Student: How can a small helical binder cover a site where greasy strand residues lie among arginines, lysines and other polar groups? The target is a Phage-Barnase-EndoU-ColicinE5/D-RelE like nuclease 2 domain-containing protein.

Target sequence: MRRLSDYADRDIRLTDERLEHIEQRSEMKGQIDRIEETLQKPDDIRKSEQDEDVFLYYRQYDETRVTEKYLLVVVKIGVDSPFVITAFYTDRIKSGTVVDVE

Starting binder: MKEEILKALEELGGGTSEKALDYRLLAFDYFLFNGYREEAERVKERIKELFPESPWASALVVWYHLVTN

A model of the two together, with the target as the first chain:
Amino acid sequence: MRRLSDYADRDIRLTDERLEHIEQRSEMKGQIDRIEETLQKPDDIRKSEQDEDVFLYYRQYDETRVTEKYLLVVVKIGVDSPFVITAFYTDRIKSGTVVDVE
Amino acid sequence: MKEEILKALEELGGGTSEKALDYRLLAFDYFLFNGYREEAERVKERIKELFPESPWASALVVWYHLVTN
Repeated sequence: MRRLSDYADRDIRLTDERLEHIEQRSEMKGQIDRIEETLQKPDDIRKSEQDEDVFLYYRQYDETRVTEKYLLVVVKIGVDSPFVITAFYTDRIKSGTVVDVE
Repeated sequence: MKEEILKALEELGGGTSEKALDYRLLAFDYFLFNGYREEAERVKERIKELFPESPWASALVVWYHLVTN
């Protein structure tokens, strides 16, 4: 179990099992530091339209192992123990309600 | 690989342990990211059936949407 922190100092769980699942995608191997960096210093945050407790943290990276340059970290927060749902690289910011992090 | 995962899911049956949930989440991840949408959706629905009070039941809807849209 890893405990990550986000920009608002929330404690966000990432289980070893979840991290292993994420790292099955080769471009995600060894990316745990970027997952936490994205939570701590996101470029954009969106609230999901499908689940009000789910938030989409995006950070753009200049170099990735793929063509996609945004790391998306998907987090469920509105529960007693917030946790990482998944993380993957994407080429665009998906739709959702903008969250002001400033 | 797909067939091995489908066999393992069949062997899980209606198990509700944490280990069973974790394997179904692994299967969902694999099917979704490899374009097996029908299989991913069936796994998602099975998780909602077996683990209705899990925060994963609703989280999977978001995850599926993000990858398919």

Tutor: It must bury the nonpolar patches while leaving charges with partners or water. Every structure here is a model, and every binding outcome is a prediction drawn from those models.

Student: What does the first round, V61F with V62P, do?

Tutor: It brings a large predicted loss. In binder helix 4, Val61 touches target Gln50, and Val62 nestles among target Ser48, Gln50, Asp51 and Val54. The variant cannot be placed reliably; proline may disrupt the helix.

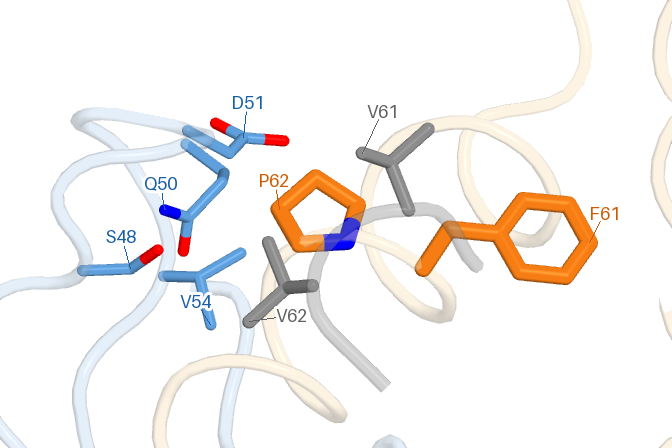
V61F and V62P overlaid on the earlier pose near target Gln50 and Val54, with old side chains gray, new ones orange and target residues blue. Only one of the repeated predictions is pictured each time, with dashes for its possible hydrogen bonds; the discussion ignores those that don't recur across predictions.

Student: And D29Q with W63Q?

Tutor: Predicted binding is much weaker. Position 29, in helix 2, trades a salt bridge with target Arg25 for a hydrogen bond to target Arg18. Position 63, in helix 4, keeps target Thr86 but loses Ile85. Either change could matter.

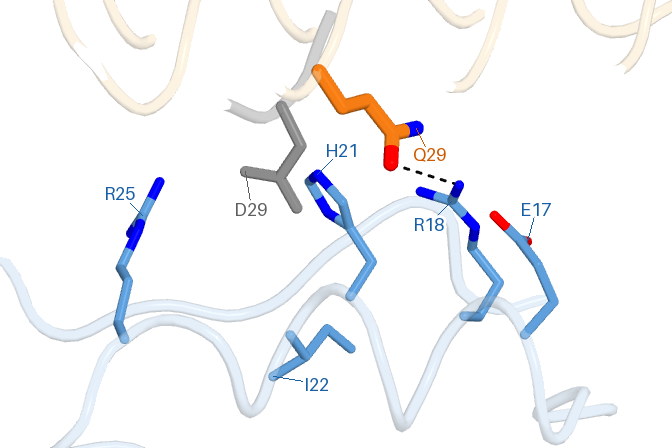
D29Q near target Arg18, His21 and Arg25.

Student: What about L26I and F33A, both in helix 2?

Tutor: The pair ranks lower. Ile26 still meets target His21, but alanine cannot reach target Arg25 and Phe88 as the ring does, and binder Asp29 loses its salt bridge.

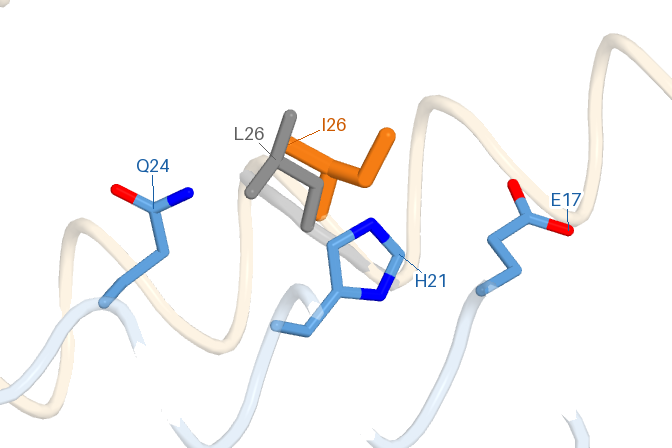
L26I near target His21 and Gln24.

Student: How do L25I and L66A fare?

Tutor: They are predicted to be tolerated, with little change. Position 25, in helix 2, now only grazes target Arg18. Position 66, in helix 4, gives up target Leu56, Leu72 and Val74 but keeps its backbone hydrogen bond to target Lys94. The contacts don't explain why losing that burial costs so little.

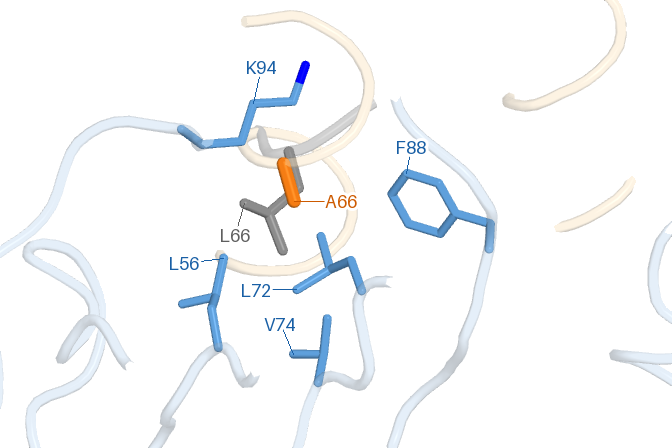
L66A near target Leu56, Leu72, Val74 and Lys94.

Student: Suppose L26I comes with L66F?

Tutor: The predicted effect is strongly negative, and the binder's placement becomes uncertain. L26I accompanied a milder loss earlier, so I suspect the ring crowds the hydrophobic patch beneath binder Leu66.

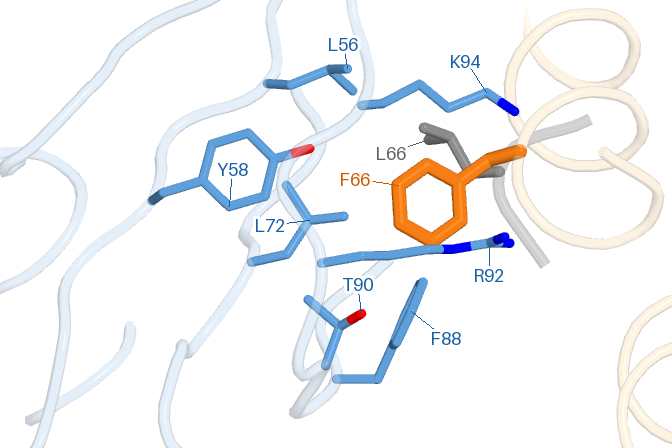
L66F near target Leu56, Leu72 and Phe88.

Student: What about L26Y with N69D?

Tutor: That is a predicted gain, making this the best design so far. Tyr26 spans target His21 and Gln24. At the binder's tail, Asp69 keeps a backbone hydrogen bond to target Arg92 and adds a salt bridge with it. Broader coverage and charge pairing could both contribute, and both mutations carry forward.

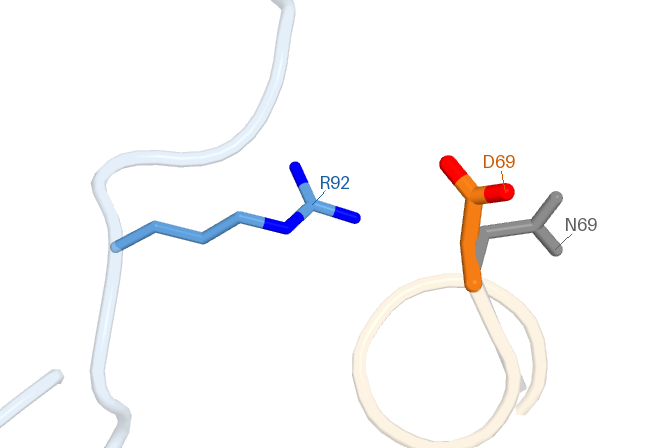
N69D beside target Arg92.

Student: On that design, what do D29F and K44Q do?

Tutor: They are predicted to be severely damaging. No trustworthy complex emerges. Binder Lys44, in helix 3, has no lasting target contact, whereas phenylalanine replaces the acid paired with target Arg25 by a bulky ring.

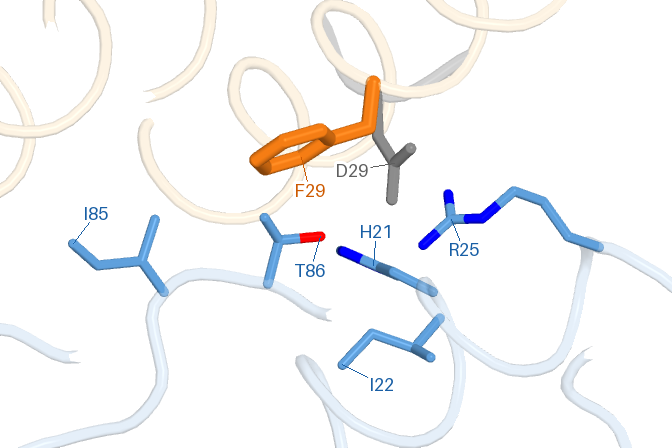
D29F overlaid on the earlier pose, near target His21, Arg25 and Thr86.

Student: And D29F with K7R?

Tutor: It ranks far lower, again without a dependable placement. Binder Lys7, in helix 1, also makes no consistent contact, so the shared Phe29 probably fits poorly in these surroundings.

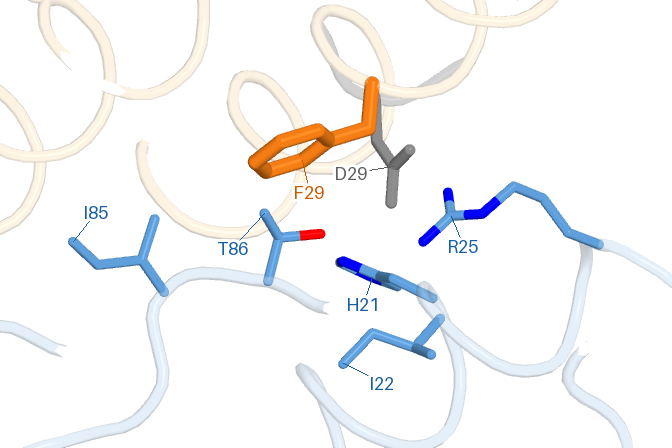
D29F superposed on the earlier pose, beside target Ile22, Arg25 and Ile85.

Student: What happens with D22Q and F33D?

Tutor: Predicted binding is weaker. In helix 2, position 22 loses its salt bridge to target Arg18. Asp33 pairs with target Arg25 but abandons Phe88, while binder Asp29 switches to Arg18 and binder Asp69 loses its salt bridge. A new charge pair can evidently come at the expense of others.

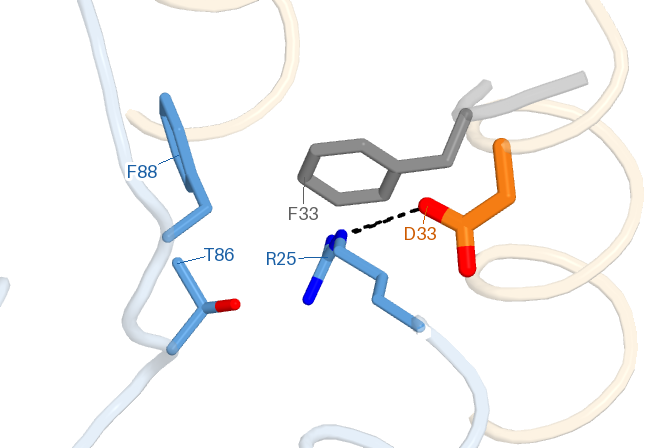
F33D near target Arg25 and Phe88.

Student: How about D22K with P55W?

Tutor: A large predicted loss follows, with no convincing binding geometry. Lysine replaces the acid facing target Arg18, inviting repulsion. Tryptophan may also be too big where binder Pro55, in helix 4, rests against target Lys76 and Phe83.

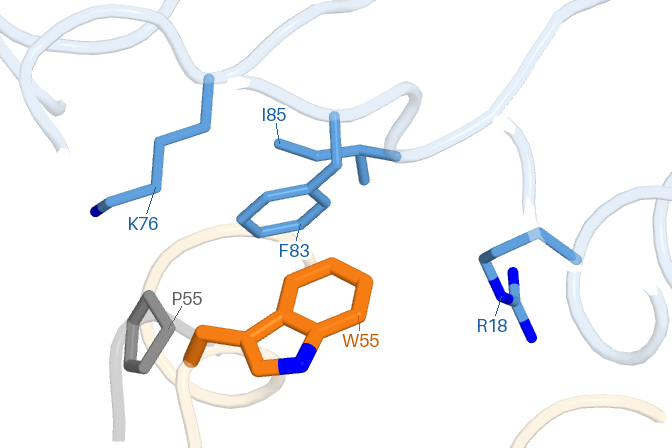
P55W near target Lys76 and Phe83.

Student: And P55Q with V67F?

Tutor: The predicted effect is sharply negative. Gln55 adds target Val79 and a backbone hydrogen bond to target Lys76, and Phe67, in helix 4, retains target Phe88. Binder Asp22 moves close to the like-charged target Glu17, but the contacts hardly explain so large a drop.

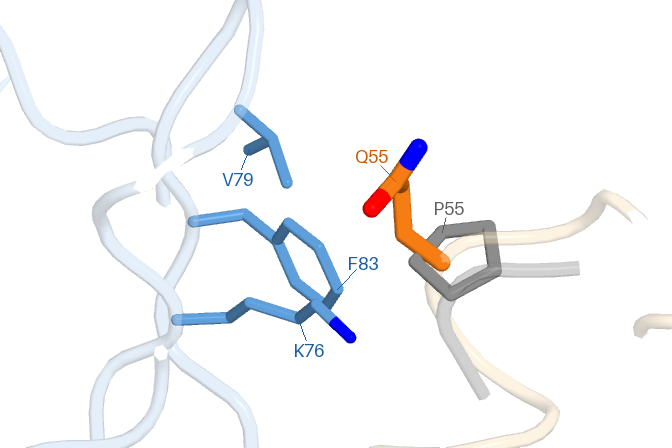
P55Q near target Lys76, Val79 and Phe83.

Student: What do F33M and V67N give?

Tutor: They rank far lower. Met33 lies against target Gln24 and Arg25, and Asn67 only brushes Arg25. Both leave target Phe88, suggesting that this ring needs nonpolar cover. Binder Asp29's salt bridge and Asp69's backbone hydrogen bond also disappear.

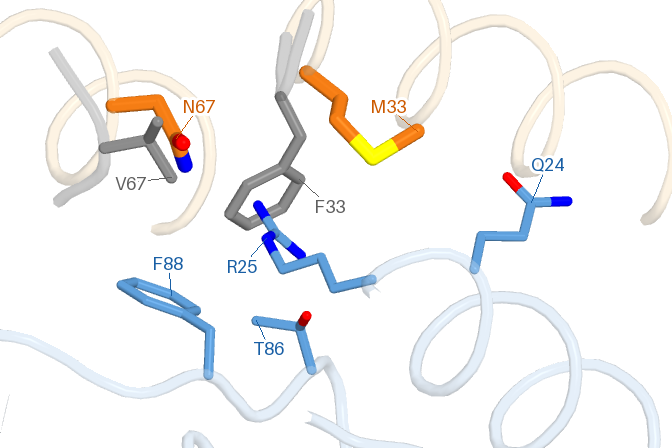
F33M and V67N near target Gln24, Arg25 and Phe88.

Student: What about D29F with W63V?

Tutor: Together they are predicted to be advantageous, and this becomes the best design so far. Phe29 gives up the salt bridge and lies against target Arg18 and Thr86, while Val63 keeps Thr86. Binder Pro55 and Ala59 gain backbone hydrogen bonds to target Lys76 and Asp51, respectively. Since Phe29 fares badly alongside binder Trp63, I infer that valine makes room for it, though W63V is never seen alone.

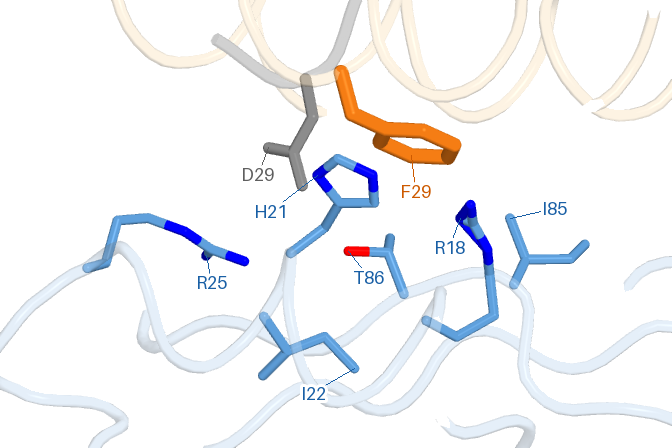
D29F near target Arg18, Arg25 and Thr86.

Student: From there, what do Y26N and F33E do?

Tutor: Predicted binding is weaker. Asn26 leaves target His21 to hydrogen-bond with target Arg18. Glu33 bonds to His21 and forms a salt bridge with target Arg25, but positions 33 and 67 both lose target Phe88. Polar links apparently don't repay the lost aromatic contacts.

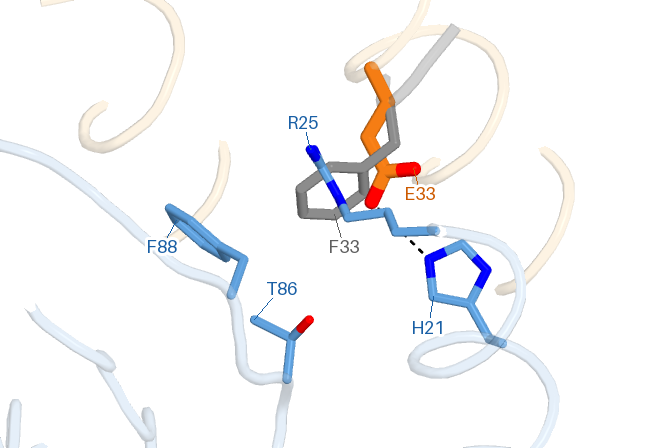
F33E near target His21, Arg25 and Phe88.

Student: And F29Y with F33Y?

Tutor: The predicted loss is large. Tyr29 leaves target Arg18 and hydrogen-bonds to the backbone of target Ile85. Tyr33 keeps its contacts and adds a hydrogen bond to target Thr86. Stripping water from the hydroxyls may cost more than those bonds return.

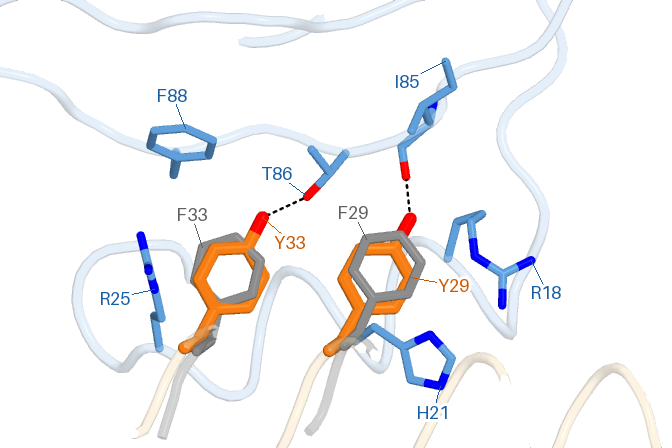
F29Y and F33Y near target Ile85, Thr86 and Phe88.

Student: What about P55K with L66G?

Tutor: They are predicted to be very damaging, and the binder sits differently. Lys55 loses target Lys76 and Phe83, perhaps through charge repulsion. Gly66 leaves the hydrophobic patch and the bond to target Lys94; unlike alanine, glycine tends to loosen a helix.

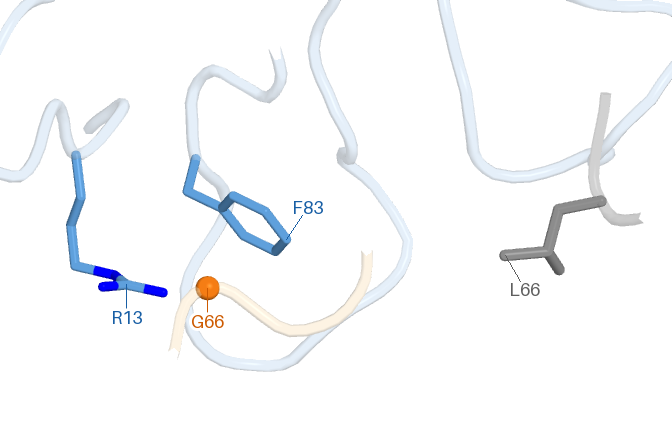
L66G near target Arg13 and Phe83, with the old binder overlaid on the new pose.

Student: How do F29Y and V63A compare?

Tutor: They rank far lower. Tyr29 again exchanges target Arg18 for the backbone of target Ile85, and Ala63 loses target Thr86. The backbone hydrogen bonds from binder Pro55 and Ala59 vanish. Tyr29 recurs in two large losses, which casts suspicion on its hydroxyl without isolating it.

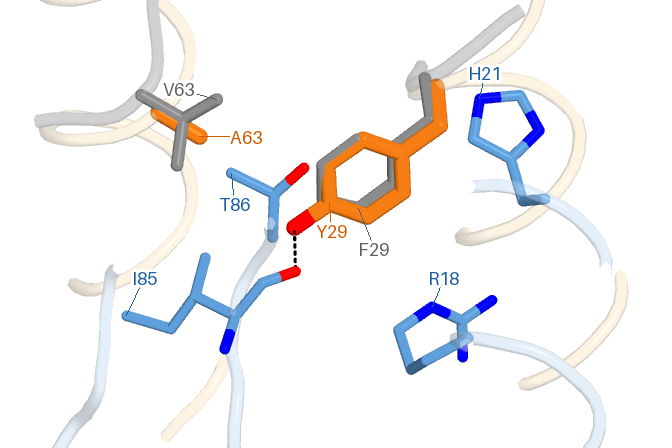
F29Y and V63A near target Ile85 and Thr86.

Student: And F33V with L66I?

Tutor: The predicted effect is negative. Val33 keeps target Arg25 but not Phe88. Ile66 reaches Phe88, yet loses target Leu72, Val74 and the backbone bond to Lys94. Shape seems to matter as well as greasiness.

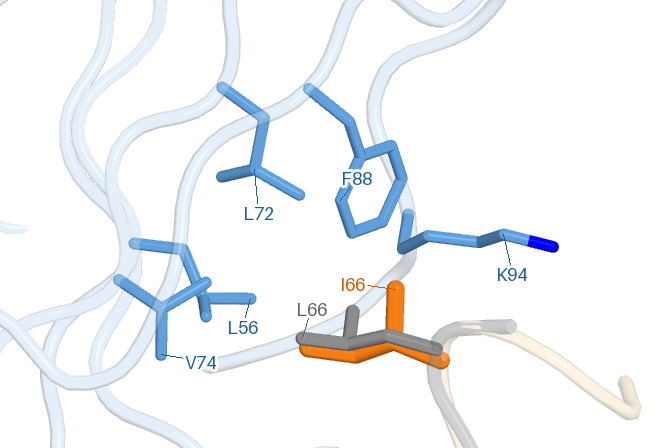
L66I near target Leu56, Phe88 and Lys94.

Student: Which design is best overall?

Tutor: The one carrying L26Y, D29F, W63V and N69D. It ranks far higher than the start, and its modeled interface is confident.

Final binder: MKEEILKALEELGGGTSEKALDYRLYAFFYFLFNGYREEAERVKERIKELFPESPWASALVVVYHLVTD

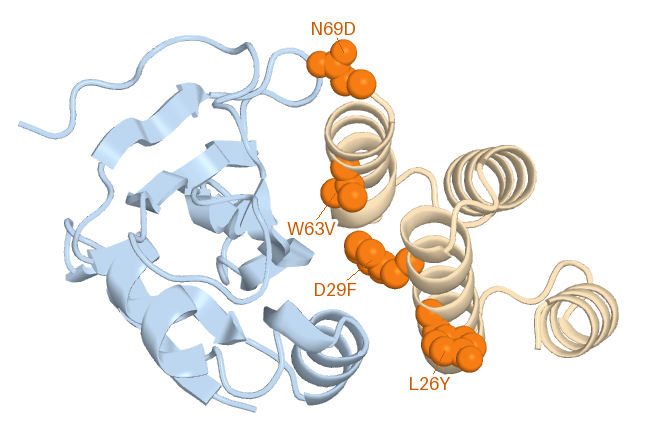
The final complex, with the target pale blue, the binder pale orange and side chains changed from the start as orange spheres.

Student: So what does this target want?

Tutor: The predictions favor aromatic rings along binder helix 2: Tyr26 against target His21, Phe29 against Arg18 and Thr86, and Phe33 across Arg25 and Phe88. Phe29 is favored only with the compact Val63.

Along helix 4, they favor keeping Pro55 and Trp56 on target Phe83, Ser58 and Ala59 hydrogen-bonded to Asp51, Val61, Val62 and His65 around Gln50, and Val67 on Phe88. Binder Leu66 covers the target's hydrophobic strand patch, although alanine appears tolerable there. An acid at 69 may help, but its salt bridge is not a steady feature of the final model.

With the caution that all mutations come in pairs, the predictions disfavor uncovering target Phe88, tyrosine at binder position 29, lysine facing the target's positive charges, proline or glycine within helix 4, and added bulk at 55, 66 or 67.